# Reshaping a nanobody against a bacterial N-acetyltransferase domain

The starting design is a 118-residue nanobody that sits against helices of a bacterial N-acetyltransferase domain-containing protein. All structures and binding outcomes here are computed, not measured.

Target: MLKIRPEALTDIPAIHHVHSLAFGRVNEADLVDALRRVGTLTISLVAVQAQRVVGHIAFSPVTIVSDTAAVEAIGLASMAVLPDYQRQGIGSQLVQAGLATCGKTR

Starting nanobody: QVQLVETGGGLVQAGGSLRLSCATSGFKDDYNYLGWYRQAPGKERELVASISHKKYAGYADSVKGRFTISRDNAKNTISLEMNSLKPDDTAVYYCNIIYYDETINRNWGQGTQVTVSS

Residues are numbered sequentially along each chain, without an antibody scheme. The nanobody's CDR1 loop lays Tyr33 against target Ile12, Pro13 and His16, with a hydrogen bond to target Asp33. In CDR2, Lys54 forms a salt bridge with target Asp30, while Tyr56 covers target Asp33, Ala34 and Arg37. In CDR3, Ile98 meets target Pro13, and Tyr100 meets target Ala14 and His17. Framework Leu47 rests on target Leu9 and Thr10.

Each candidate makes changes to the incumbent, the best nanobody so far.

## Tyr56Trp, Ile98Phe and Tyr100Phe

Problem: Do these changes affect how the nanobody binds?

Solution: They seem to: predicted binding weakens sharply. No reliable pose emerges, so contacts cannot explain the loss. Two interface side chains grow, which may crowd the helices. The starting design stays.

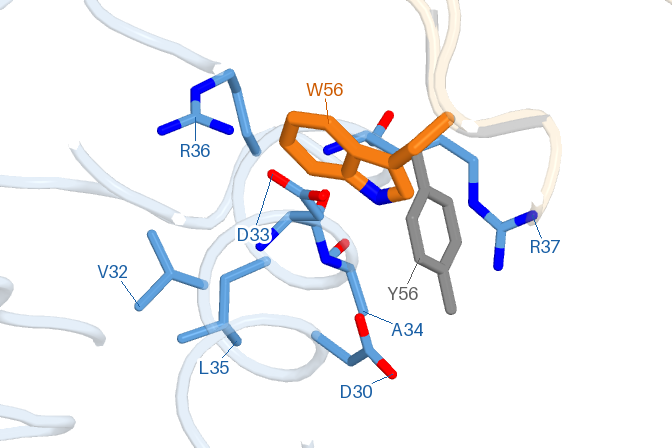
Tyr56Trp overlaid on the earlier pose near target Asp33, Ala34 and Arg37, with the old side chain gray, the new orange and the target blue. In every panel, a dashed line is a polar contact in that particular model; the text follows the consensus of the predictions, so the two can differ.

## His53Pro, Ala57Pro and Ile98Val

Problem: Would swapping the incumbent for this candidate improve our hit?

Solution: Yes, a large predicted improvement, and all three changes carry forward. Pro57 reaches target Arg37, where alanine had no steady contact, and the smaller Val98 still meets target Pro13. Position 53 stays off the interface, while CDR1's Tyr31 gains packing and a hydrogen bond with target His16. Prolines restrict the backbone and may steady CDR2, though no single change can take the credit.

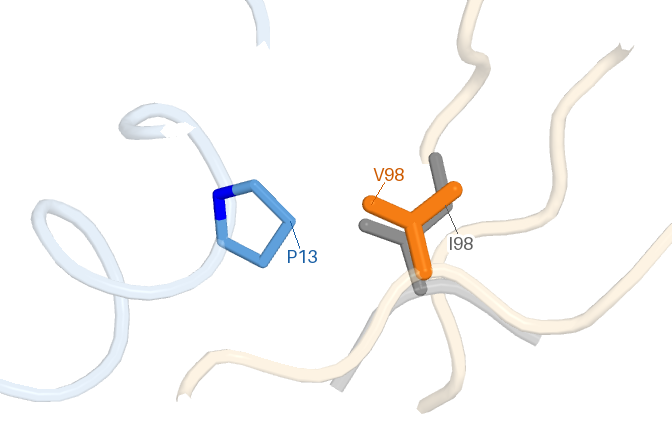
Ile98Val beside target Pro13.

## Tyr33Phe, Gly58Ala and Tyr99Pro

Problem: Does this trio improve binding?

Solution: Yes, greatly, in the prediction, making this the incumbent. Phe33 keeps the ring against target Ile12, Pro13 and His16 but gives up the hydrogen bond to target Asp33. Ala58 in CDR2 and Pro99 in CDR3 add only glancing contacts, with target Arg36 and Thr10 respectively, and Tyr100 loses target Ala14. Contacts hardly explain the gain; stiffer loops might.

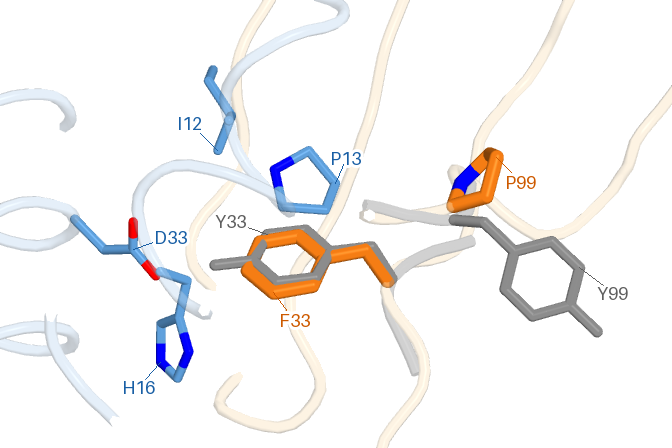
Tyr33Phe and Tyr99Pro with target Ile12, Pro13, His16 and Asp33.

## Tyr56Asn and Tyr100His

Problem: What do these changes do to affinity?

Solution: Nothing meaningful; predicted affinity holds steady and the incumbent stays. Asn56 retains target Asp33 and Arg37 but loses Ala34, and His100 matches tyrosine's contacts with target Pro13 and His17. Phe33 gains packing against target Asp33 as Lys54 loses it against target Asp30. Smaller polar residues can apparently cover much the same ground.

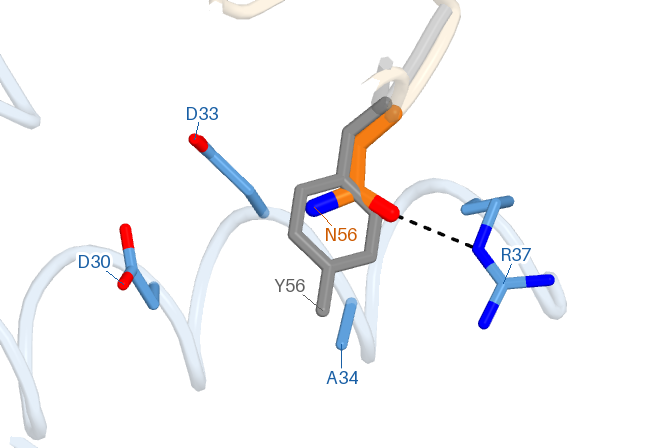
Tyr56Asn with target Asp30, Asp33, Ala34 and Arg37.

## Phe33Thr, Tyr56Asp and Ala58Ile

Problem: Is binding sensitive to these substitutions?

Solution: It seems so: modelled binding weakens severely, and the candidate is dropped. The nanobody adopts a different pose in which none of the three positions keeps steady contact. Threonine lacks the ring's broad surface, and aspartate may be repelled by target Asp33.

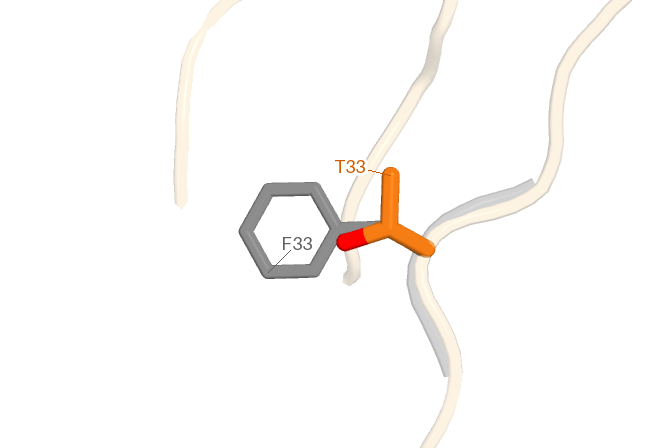
Phe33Thr, with the old binder overlaid on the new pose and no target residue close enough to draw.

## Phe33Leu, Lys54Tyr and Pro57Glu

Problem: Would this candidate make a better hit than the incumbent?

Solution: No, it is a major predicted setback, with no dependable pose. It removes the ring over target Pro13, the charge paired with target Asp30 and the proline against target Arg37. Any of these could matter, and none is adopted.

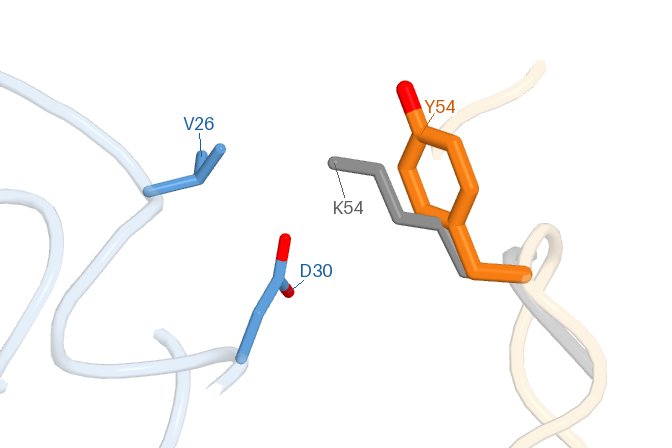
Lys54Tyr overlaid on the earlier pose near target Val26 and Asp30.

## Phe33Trp, Lys54His and Tyr100Asp

Problem: Does this combination improve binding?

Solution: No, predicted binding is far worse, so the incumbent holds. Trp33 loses target Ile12, His54 only grazes target Asp30 without a salt bridge, and Tyr31 lets go of target His16. Asp100, short and charged, no longer covers target Pro13 and His17, a patch that seems to suit a ring.

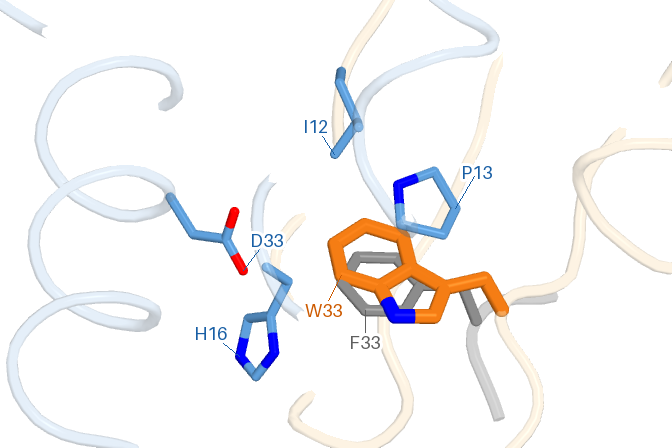
Phe33Trp with target Ile12, Pro13, His16 and Asp33.

## Tyr31Met, Phe33Leu and Tyr56Arg

Problem: What happens to affinity with these changes?

Solution: Predicted affinity falls steeply, and the candidate is set aside without a trustworthy pose. Three aromatic rings disappear, including both that touch target His16. Arginine might pair with target Asp33, but it also brings positive charge toward target Arg37.

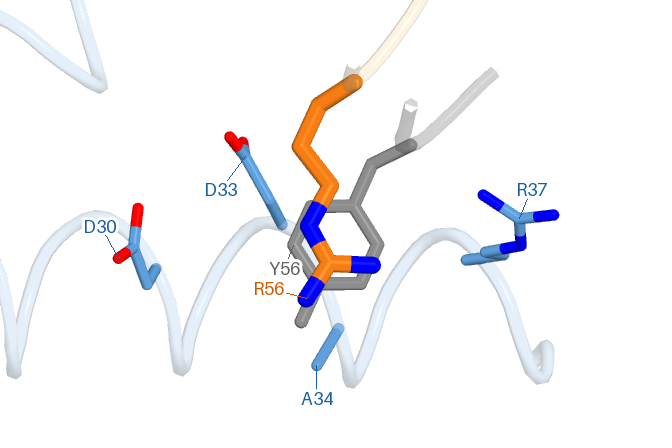
Tyr56Arg with target Asp30, Asp33, Ala34 and Arg37.

## Phe33Tyr, Ser52Gly and Tyr56Ile

Problem: Do these substitutions alter binding?

Solution: They appear to: computed binding is much weaker, leaving the incumbent in place. Tyr33 restores the hydrogen bond to target Asp33, but Tyr31 loses its bond to target His16. Ile56 misses target Ala34, and Gly52 gives up serine's light touch on target Asp33, perhaps also loosening CDR2.

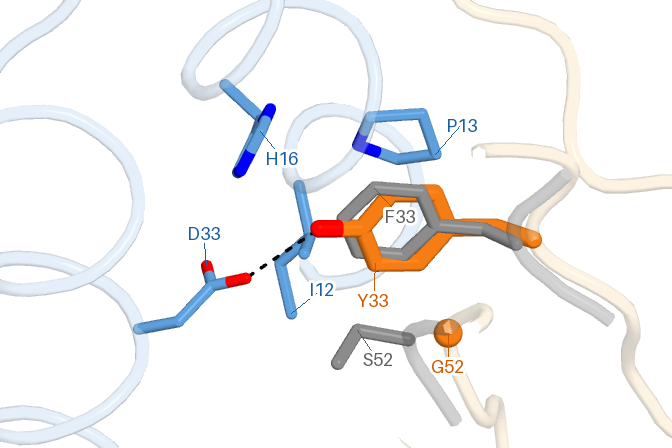
Phe33Tyr and Ser52Gly with target Ile12, Pro13, His16 and Asp33.

## Phe33Leu, Lys55Arg and Tyr56Ala

Problem: Would trading the incumbent for this candidate help?

Solution: No, the predicted setback is large, and no convincing pose forms. Lys55Arg conserves the charge of a CDR2 residue that only skims target Arg37. Losing both rings looks the likelier cause, especially as alanine has little reach across target Asp33, Ala34 and Arg37. The incumbent stays.

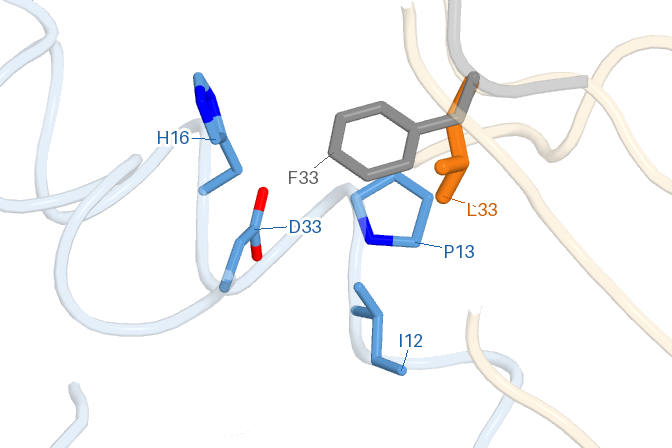
Phe33Leu overlaid on the earlier pose near target Ile12, Pro13, His16 and Asp33.

## Phe33Tyr, Tyr56Asn and Val98Leu

Problem: Does this set strengthen binding?

Solution: No, it makes predicted binding worse and is not kept. Tyr33 hydrogen-bonds to target Asp33, Asn56 hydrogen-bonds to target Arg37 while losing Ala34, and Leu98 adds target Thr10. These mostly richer contacts do not explain the decline. One possibility is that the new bonds fail to repay the cost of shedding water.

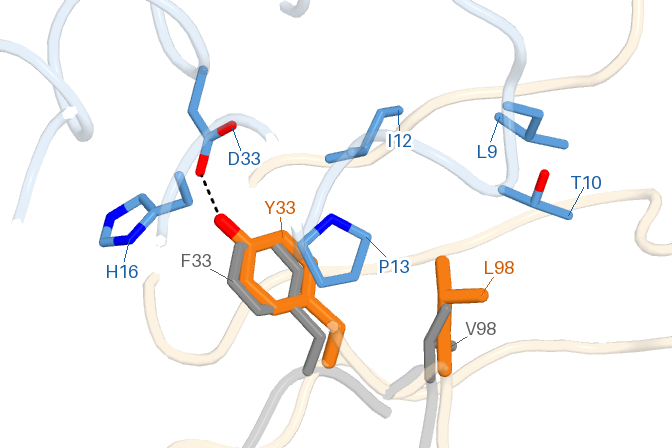
Phe33Tyr and Val98Leu with target Thr10, Pro13, His16 and Asp33.

## Tyr56Arg and Pro99Gly

Problem: What does this pair do to affinity?

Solution: It lowers predicted affinity drastically, leaving the pose uncertain and the incumbent unchanged. Arginine again replaces the ring beside target Arg37. Pro99 only brushes target Thr10 and Pro13, so any harm from glycine probably comes through a floppier CDR3.

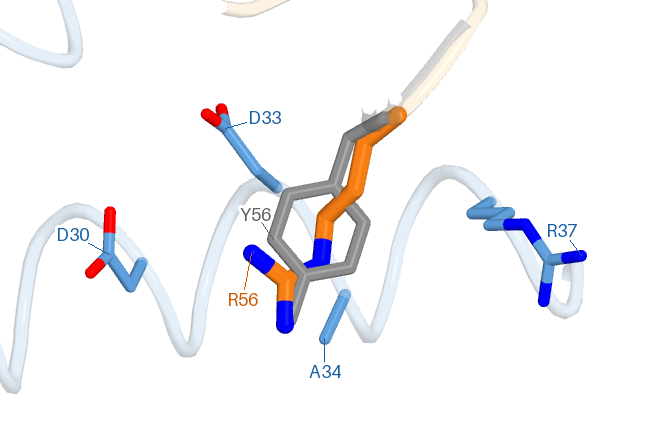
Tyr56Arg with target Asp30, Asp33, Ala34 and Arg37.

## Phe33Trp and Tyr100Phe

Problem: Do these ring swaps affect binding?

Solution: They don't appear to: predicted binding is about level, and the incumbent remains. Trp33 keeps target Pro13 and His16 but not Ile12. Tyr31 loses its hydrogen bond to target His16, and Lys54 its packing against target Asp30. Phe100 holds target Pro13 and His17, suggesting the hydroxyl is dispensable. Since Trp33 is tolerated here, its earlier poor showing probably owes more to His54 or Asp100.

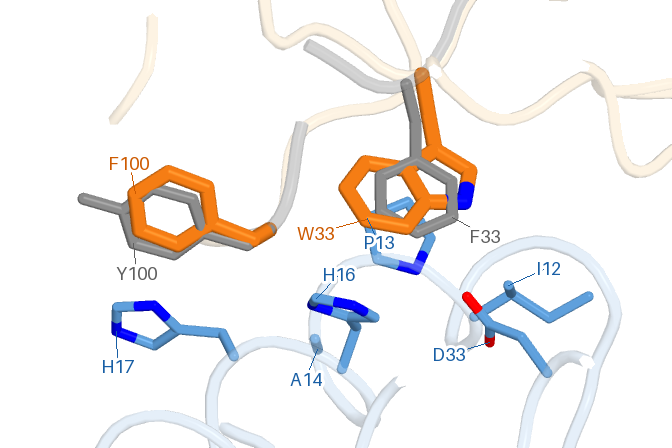
Phe33Trp and Tyr100Phe with target Ile12, Pro13, His16 and His17.

## Ser50Pro and Lys54Ser

Problem: Would switching to this candidate improve our hit?

Solution: Yes, a predicted improvement, and it becomes the incumbent. At the start of CDR2, Pro50 settles against target Leu9, which serine only grazed, giving that leucine a nonpolar partner. Ser54 trades the salt bridge with target Asp30 for a hydrogen bond, and Tyr56 now reaches that aspartate too. Either change could be responsible.

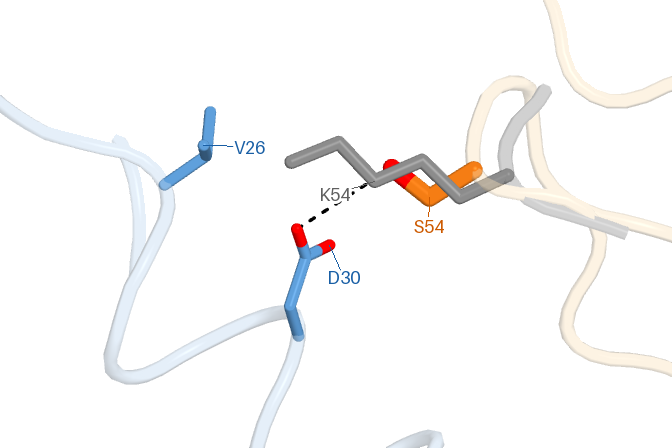
Lys54Ser with target Val26 and Asp30.

## Pro50Glu, Tyr56Leu and Val98Glu

Problem: Do these changes improve binding?

Solution: No, modelled binding is much worse, and they are discarded. Glu50 lies against target Leu9 and Ile12, and Glu98 against target Pro13, placing charges on nonpolar surface, which is probably costly. Leu56 loses target Asp30 and Arg37, while Tyr31 slips off target His16.

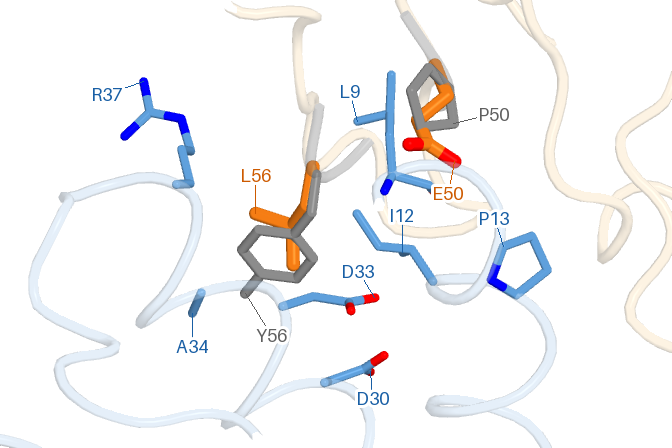
Tyr56Leu and Pro50Glu with target Leu9, Ile12, Asp33 and Ala34.

## Pro50Glu and Ala58Val

Problem: How does affinity respond to this pair?

Solution: Predicted affinity drops heavily, no credible pose is found, and the incumbent stands. Glutamate again replaces the nonpolar partner of target Leu9. Branched valine may also crowd the spot where alanine just reaches target Leu9, Ile12 and Arg36.

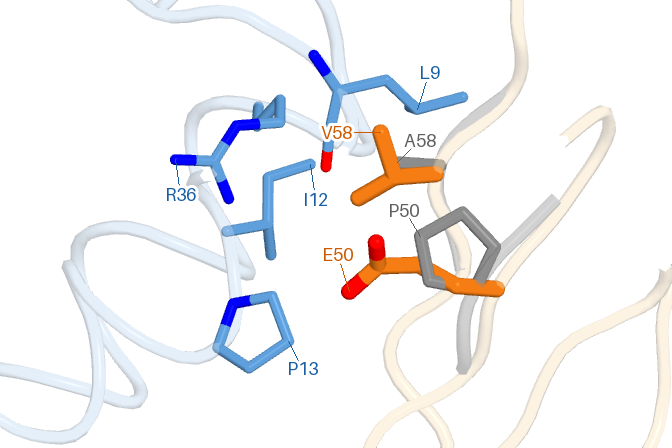
Ala58Val and Pro50Glu overlaid on the earlier pose near target Leu9, Ile12, Pro13 and Arg36.

## Ser52Gly, Ser54Pro and Tyr56Phe

Problem: Do these CDR2 changes influence binding?

Solution: They seem to: predicted binding weakens, so they are not carried forward. Each removes a hydroxyl. Gly52 leaves target Asp33, Pro54 cannot donate a hydrogen bond to target Asp30, and Phe56 loses target Asp30 and Arg37. Tyr31 also leaves target His16. The charged patch facing CDR2 appears to favor polar partners.

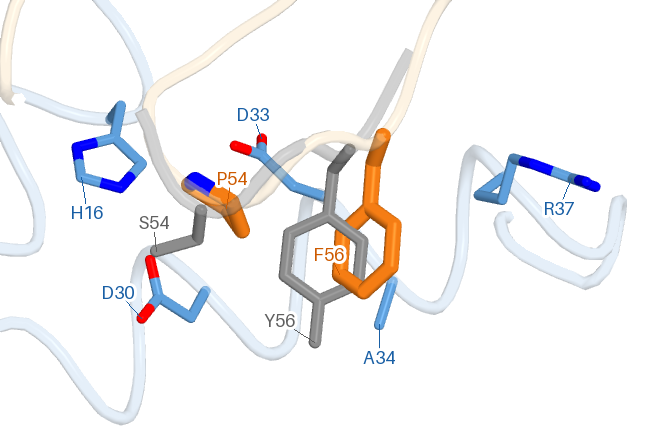
Tyr56Phe and Ser54Pro with target Asp30, Asp33, Ala34 and Arg37.

## Pro50Tyr and Pro57Gln

Problem: Would replacing the incumbent with this candidate be an upgrade?

Solution: No, it is a large predicted setback, and the incumbent stays. Tyr50 hydrogen-bonds to the backbone of target Leu9, but Leu47 loses target Leu9 and Thr10, and Gln57 loses target Arg37. Tyr56 leaves target Asp30 and gains Ile12 and Arg36, while nanobody Asp101 forms a salt bridge with target Arg52. The bulky tyrosine may be nudging the interface out of register.

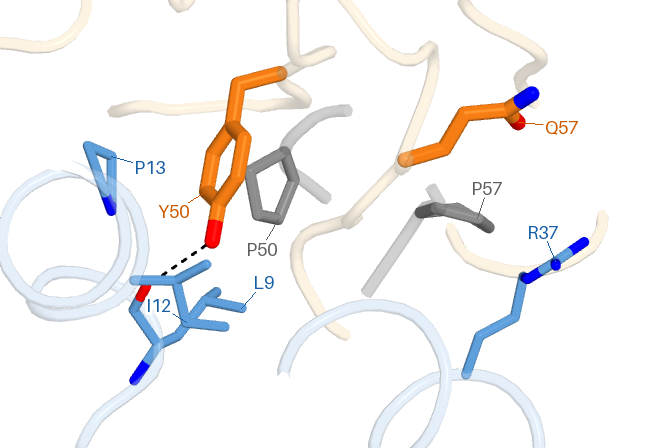
Pro50Tyr and Pro57Gln with target Leu9, Ile12, Pro13 and Arg37.

## Tyr31Val, Tyr56Arg and Val98Asp

Problem: Does this trio give tighter binding?

Solution: No, predicted binding is far worse, with no well-defined pose, and the candidate is dropped. Val31 removes a ring from target His16, Arg56 brings like charge toward target Arg37, and Asp98 puts an acid where valine met target Pro13. Each is a plausible liability.

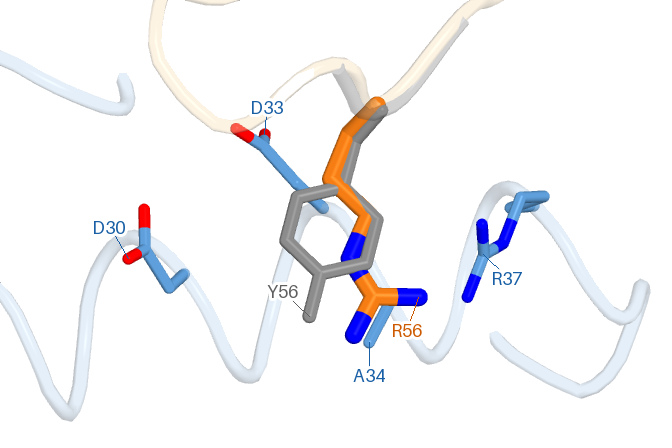
Tyr56Arg overlaid on the earlier pose near target Asp30, Asp33, Ala34 and Arg37.

## The resulting design

The best design carries Tyr33Phe, Ser50Pro, His53Pro, Lys54Ser, Ala57Pro, Gly58Ala, Ile98Val and Tyr99Pro. It is predicted to bind far better than the start, with a confidently modelled interface.

Final nanobody: QVQLVETGGGLVQAGGSLRLSCATSGFKDDYNFLGWYRQAPGKERELVAPISPSKYPAYADSVKGRFTISRDNAKNTISLEMNSLKPDDTAVYYCNIVPYDETINRNWGQGTQVTVSS

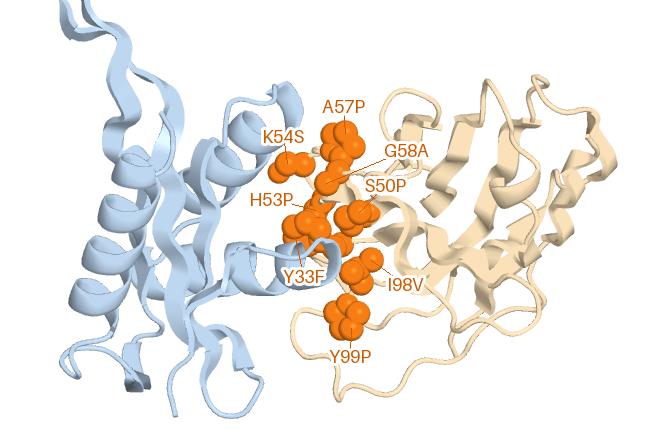
The final complex, target pale blue and binder pale orange, with side chains that differ from the start as orange spheres.

## What this target wants

The predictions favor nonpolar cover for the target's Leu9, Ile12 and Pro13, supplied by the nanobody's Leu47, Pro50, Phe33 and Val98. They also favor rings against the target's histidines: Tyr31 and Phe33 at His16, and Tyr100 at His17. Tryptophan at 33 and phenylalanine or histidine at 100 appear tolerable.

Against target Asp30, Asp33, Ala34 and Arg37, the favored set is a small hydrogen-bond donor at 54, tyrosine at 56 and proline at 57, though asparagine at 56 can hold its own. Prolines at 53 and 99 and alanine at 58 accompany the gains, perhaps by steadying the loops.

The predictions disfavor candidates with nonaromatic residues at 31 or 33, acids at 50, 98 or 100, charged or aliphatic residues at 56, larger residues at 58, or glycine at 52 or 99. Because changes always come in groups, these are patterns rather than isolated effects.